# Recognizing a strand edge and its flanking helices on a response regulator

An exposed β-strand offers backbone hydrogen bonds, but only to a partner that can also accommodate the side chains around it. On this target, a response regulator from Chloroflexota, the strand lay between a charged helix and a largely nonpolar patch. A nanobody had to suit all three surfaces at once.

Target sequence: MADAIMIVDDDRDFRTTLHEISQDEGWGVVSTEDGYQAIQLASMSPFDLVFMDIRMPGIDGVETFLKIKETLPECMVVMMTGHADQSLIKKALREGAITCLRKPVSIEQVLEIASKALPQR

Starting nanobody: QVQLVESGGGSVQPGGSLRLSCVVSGYTSNLSGMGWFRQVPGKGLEWVSGIWIGTGKAYYADSVKGRFTISQDNAKNTVYLQMNSLKPEDTAMYYCAALVYDYELGIQHVYWGKGTQVTVSS

Structure prediction before any mutation:
Amino acid sequence: MADAIMIVDDDRDFRTTLHEISQDEGWGVVSTEDGYQAIQLASMSPFDLVFMDIRMPGIDGVETFLKIKETLPECMVVMMTGHADQSLIKKALREGAITCLRKPVSIEQVLEIASKALPQR
Amino acid sequence: QVQLVESGGGSVQPGGSLRLSCVVSGYTSNLSGMGWFRQVPGKGLEWVSGIWIGTGKAYYADSVKGRFTISQDNAKNTVYLQMNSLKPEDTAMYYCAALVYDYELGIQHVYWGKGTQVTVSS
């Protein structure tokens, strides 16, 4: 257990806000703006939980998740969406994402998910 | 510019111990984490151990758990890898890596050292 999360979102303001919330909880936190870098970071350090934008330039969140799973098969992924994309949401859940959240994601949602994903010690 | 310098490698008999050091210099105020990787010639990099600098939380690959200990000093610019009960299969080039957060861009940067050789043979 690394007690660490990764935040993958191309929206700088949202990404930095979620980073600060997670850091204030005392977790290890890394942030990146695209799925290719997320795959690289996952190969360099274990993460217990990834918050991932489902739609990103270049590679979408579902493709990114599948690649991360090759390296970190036990890593839990929560997808985040700013709009309804039923086909990507369905694919993400079928491939094992633990849920999809509509942005803006609340502090309460993050804490609830992370407390279950990082069951401490 | 961020630079990492590993030291402490060498040759040792099976069952022996070595302590690796990695010093990070340059832009260190945003240092998020550090870790160790190793590589046997002809094979890919294998993650060994890491530590989150702010919390001090350490984590290990299953292959080294119980034998290796990662730690940081009070300055938080240096991490150590204490390697005990060394086996021939631990023979590799050991690299440290640092995760540095860019608060202006909100992204993580990764920096690598040049490596230090560890050889375990009878």

Residues are numbered sequentially along each chain, without an antibody numbering scheme. Every structure and binding outcome here was predicted, and none came from measurement.

In the starting model, the binder's CDR3 loop met the target strand at S31 and the charged helix at R12, R15 and H19. Framework residues covered target M44 and P46, while CDR2 lay against target A4, V30 and F47. Each trial edited the reference, meaning the best design so far.

## Trial 1

T55L+G106S changed binder T55, which grazed target G26, and binder G106, whose backbone hydrogen-bonded to target R15. Predicted binding was reduced, and the starting design remained the reference. The variant had no reliable pose, so contacts could not show which edit was responsible.

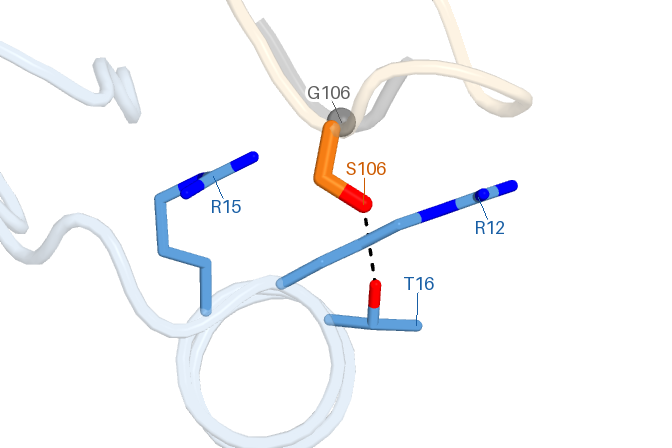
G106S beside target R12, R15 and T16, with the old residue in gray, the new in orange and the target in blue. Dashes in these pictures mark polar contacts in a single prediction; the text goes by what most predictions agree on, which may be fewer bonds.

## Trial 2

T55L+L99Y paired the same edit near target G26 with a tyrosine at binder L99, which lightly touched target V30, L41 and S45. The pair reduced predicted binding and was dropped. No dependable complex emerged. The ring may have crowded the interface, although the shared T55L could also explain the loss.

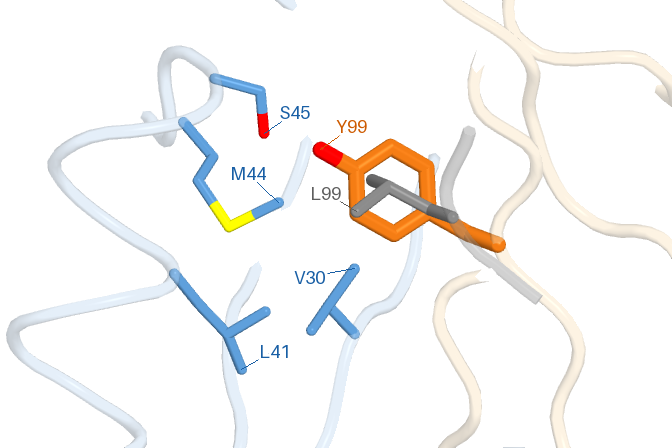
L99Y among target V30, L41, M44 and S45.

## Trial 3

I107A+V110F shortened binder I107, which rested on target T32 and E33, and enlarged binder V110, which met target M44. Predicted binding was reduced, leaving the reference in place. The binder's position was uncertain, so lost packing at one site and excess bulk at the other were only possibilities.

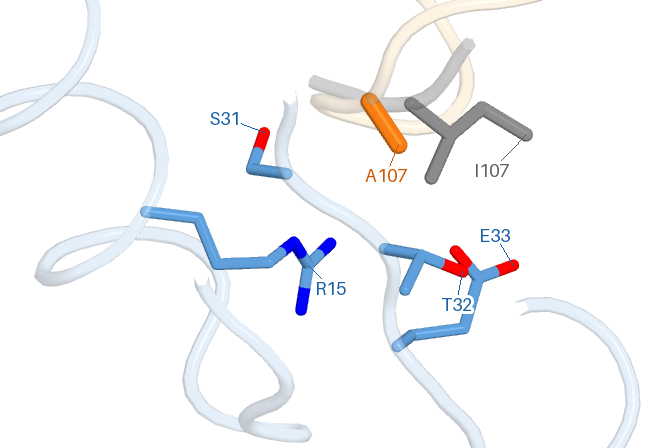
I107A near target R15, S31, T32 and E33.

## Trial 4

T55N+G106K placed an amide at the binder's light contact with target G26 and a lysine at its backbone bond to target R15. Predicted binding was essentially unchanged, and neither edit was kept.

Binder N55 hydrogen-bonded to the target G26 backbone, while K106 lay along target R12 and T16 and formed a salt bridge with E20. Binder Y103 gained contacts with target E20 and Q23. However, binder L105 lost its bond to target R15, and binder I107 lost its packing. Gains and losses apparently cancelled.

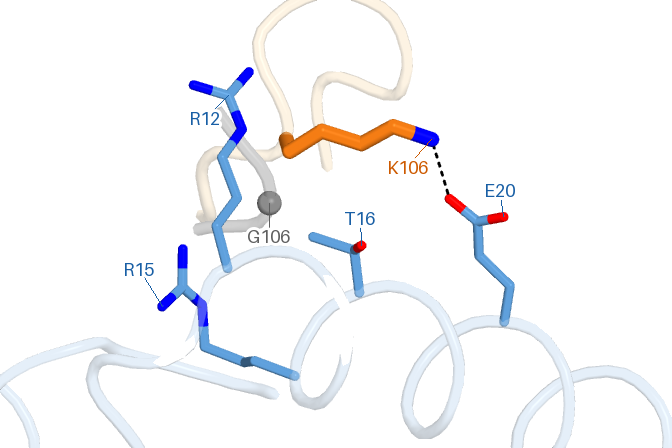
G106K with target R12, R15, T16 and E20.

## Trial 5

Y101F+Q108L removed two polar groups. Binder Y101 had leaned on target H19. Binder Q108 had touched target V30 and L41, bonded through its backbone to Q37, and held the S31 backbone through both main chain and side chain.

The result was reduced predicted binding, and the reference stood. No trustworthy pose was available, but leucine's inability to make the side-chain hydrogen bond was a plausible cause.

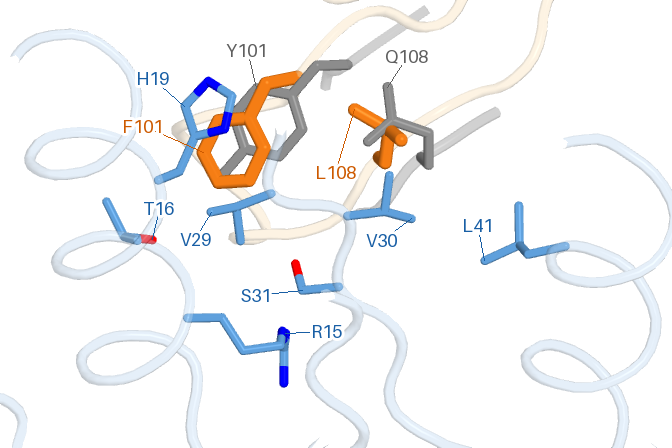
Y101F+Q108L near target H19, V30, S31 and L41.

## Trial 6

In Y59G+L99E, glycine replaced binder Y59, which contacted target A2 and P46 and hydrogen-bonded to S45. Glutamate replaced binder L99, beside target V30, L41 and S45. Predicted binding was reduced, and both edits were discarded. The model did not settle on a complex. Removing the ring or placing a charge among nonpolar groups could each have been costly.

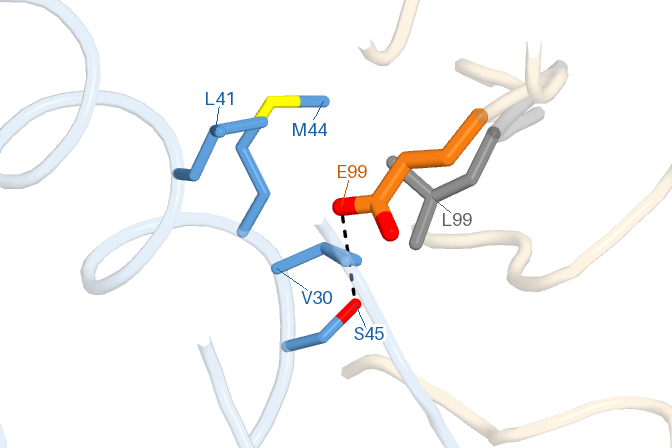
L99E among target V30, L41, M44 and S45.

## Trial 7

Y101P+V110I altered the binder's contacts with target H19 and M44, respectively. With predicted binding reduced, the reference was retained. New contacts could not be assigned. Proline removes the aromatic ring and restricts the backbone, so it may have distorted CDR3, but its effect was not isolated.

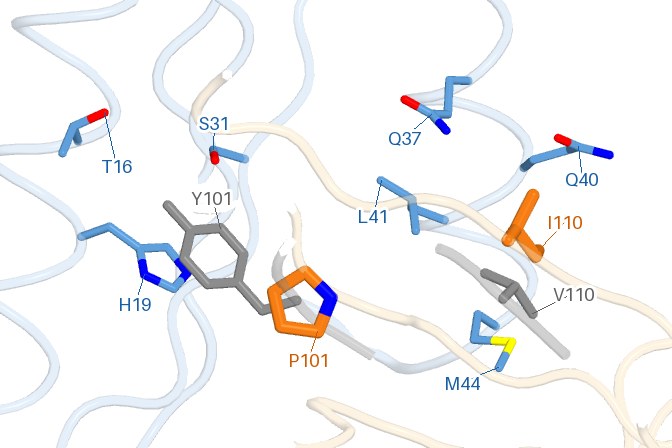
Y101P+V110I with target H19, Q40, L41 and M44.

## Trial 8

G33L+Y103R changed binder G33, which had no consistent target contact, and Y103, which brushed target R12 and Q23. Predicted binding improved, and this variant became the reference.

Binder L33 now touched target S45, and binder R103 formed a salt bridge with target E20. Binder W47, W52 and L99 gained packing against target M44, V29 and L41, respectively. Filling space and pairing charges probably helped, in unknown proportions.

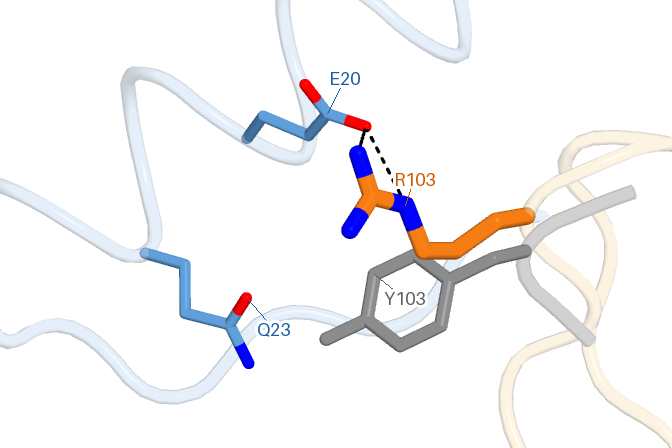
Y103R beside target E20 and Q23.

## Trial 9

Y59M+Q108L replaced binder Y59, which in this reference rested on target P46, and Q108, which engaged target V30, S31, Q37 and L41. Predicted binding was sharply reduced, and the pair was set aside. The binder could not be placed reliably. The recurrence of Q108L suggested a need for polarity there, though losing the tyrosine may also have mattered.

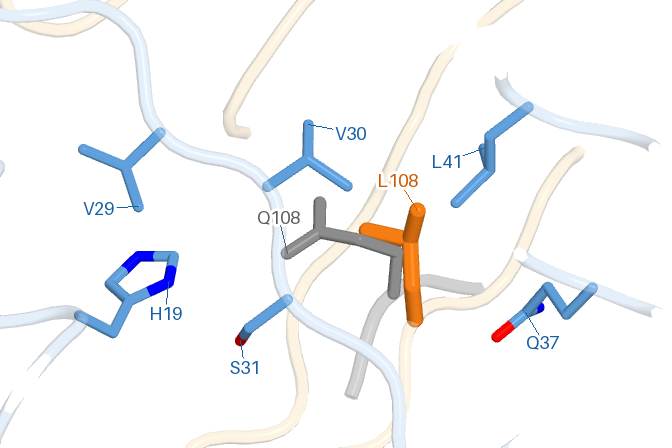
Q108L near target V30, S31, Q37 and L41.

## Trial 10

I107S+V110P exchanged the binder side chains lying against target T32 and E33, and against M44. These edits reduced predicted binding and were not carried forward.

Binder P110 still met target M44, but binder S107 made only glancing contacts. Binder Q108 lost its packing against target S31 and L41 and its bond to Q37. New contacts from binder Y59 to target M1 and binder R103 to target R12 apparently could not offset a looser CDR3.

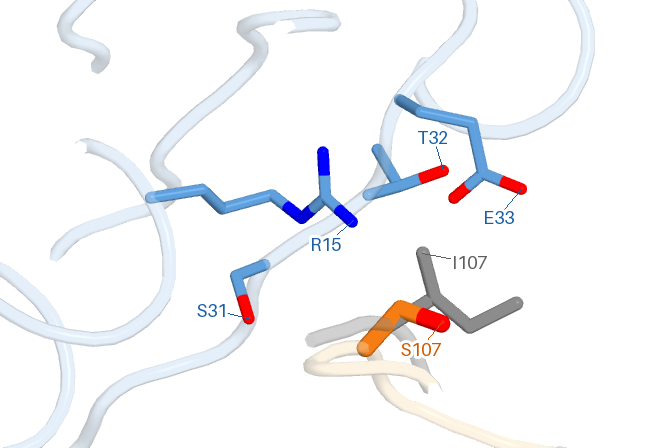
I107S near target R15, S31, T32 and E33.

## Trial 11

W52Q+G106E changed binder W52, which spanned target A4, G28, V29, V30 and F47, and binder G106, backbone-bonded to target R15. A large reduction in predicted binding followed, so the reference stayed. No credible pose remained. Glutamine probably could not replace the broad indole surface, and the glutamate may have been repelled by target E20.

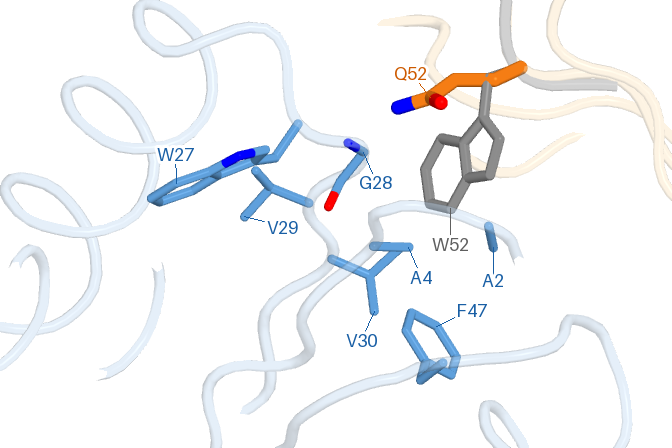
W52Q, laid onto the reference pose, with target A4, G28, V29, V30 and F47.

## Trial 12

L105W+Q108I enlarged binder L105, whose backbone bonded to target R15, and put isoleucine at binder Q108, the partner of target S31. Predicted binding was reduced, and neither edit was adopted.

Both positions kept their backbone hydrogen bonds. Binder I108, however, lacked the side-chain bond to target S31 and the contact with L41, and binder I107 lost target T32. This again pointed to a polar requirement at position 108, without excluding a cost from tryptophan.

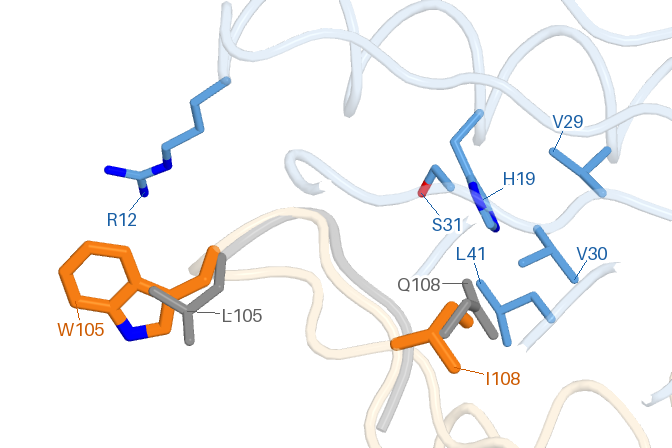
L105W+Q108I with target R12, V30, S31 and L41.

## Trial 13

K57N+G106E edited binder K57, salt-bridged to target D3, along with the glycine bonded to target R15. Predicted binding was greatly reduced, and the reference held. The pose was too uncertain to interpret. Both edits made the binder more negative, which may have been unfavorable near target D3 and E20.

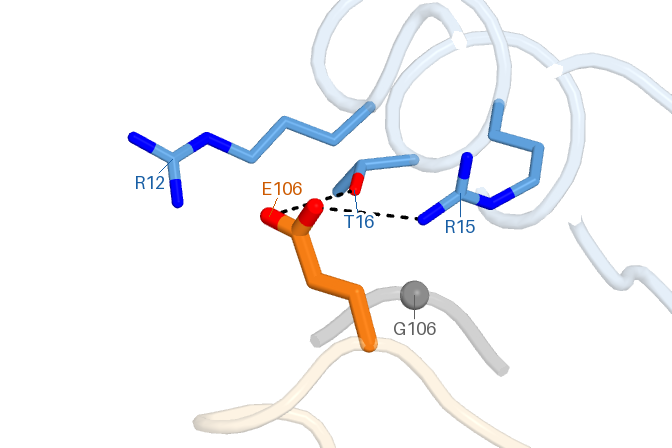
G106E beside target R12, R15 and T16.

## Trial 14

S32N+Q108D changed binder S32, which skimmed target V29, and gave binder Q108, bonded to target S31 and Q37, a shorter, acidic side chain. Predicted binding improved greatly, making this the new reference.

Binder N32 hydrogen-bonded to the target V29 backbone, and binder D108 kept both bonds to target S31, though not the one to Q37. Binder L99 gained target V30, while binder L33 lost target S45 and binder W47 lost target M44. Fuller hydrogen bonding along the strand likely outweighed these losses, but neither edit was tested alone.

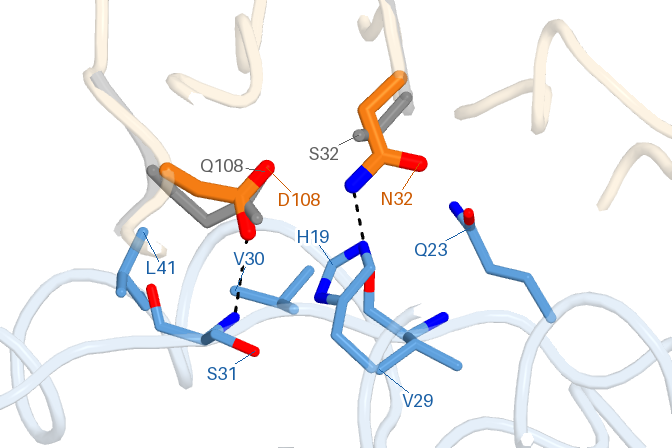
S32N+Q108D along target V29, V30 and S31.

## Trial 15

K57R+L99A replaced the binder lysine paired with target D3 and trimmed the leucine touching target V30 and L41. Predicted binding improved, and both edits entered the reference.

In place of the salt bridge, binder R57 hydrogen-bonded to the backbones of target D3 and G26. Binder A99 and L33 met target M44, and L33 regained target S45. Binder W47 bonded to the M44 backbone, while binder W112 lost contact with that residue. Arginine's multiple donors may have helped, as may repacking around the smaller alanine.

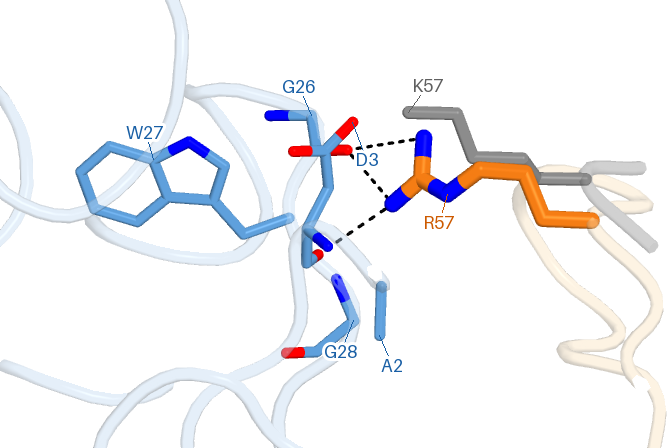
K57R near target A2, D3, G26, W27 and G28.

## The resulting design

The best design carried S32N+G33L+K57R+L99A+Y103R+Q108D. Its predicted binding was greatly improved over the start, and its interface was modelled with confidence.

Final nanobody: QVQLVESGGGSVQPGGSLRLSCVVSGYTSNLNLMGWFRQVPGKGLEWVSGIWIGTGRAYYADSVKGRFTISQDNAKNTVYLQMNSLKPEDTAMYYCAAAVYDRELGIDHVYWGKGTQVTVSS

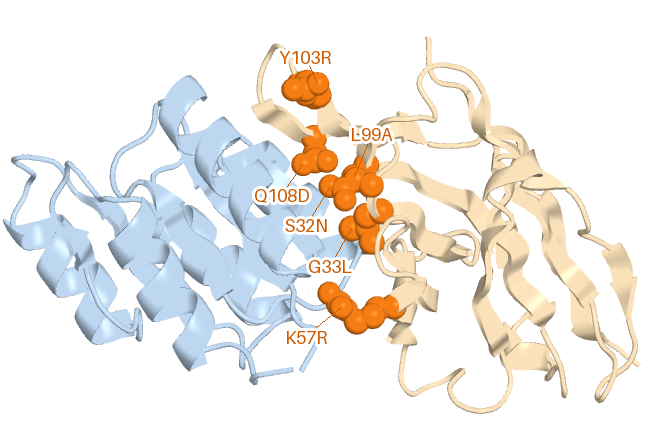
The whole final complex, with the target in pale blue, the binder in pale orange and the changed side chains as orange spheres.

## What the target favors

Because edits came in pairs, preferences at single positions remain inferences. Along the strand, the predictions favored short polar side chains, with binder N32 and D108 bonding to the backbones of target V29 and S31. Over the nonpolar surface they favored retaining binder W52, Y59 and V110, with L33 and a small A99 joining framework F37 and W47 around target M44. At the margins they favored positive side chains, with binder R103 pairing with target E20 and binder R57 reaching the target backbone. Binder Y101, I107 and the backbone of residues 104–106 held the charged helix.

The predictions disfavored variants with a nonpolar residue at binder position 108, tyrosine or glutamate at 99, leucine at 55, or serine or glutamate at 106. The same held for variants that shortened I107, replaced Y101 or V110, or removed the aromatic rings at 52 and 59.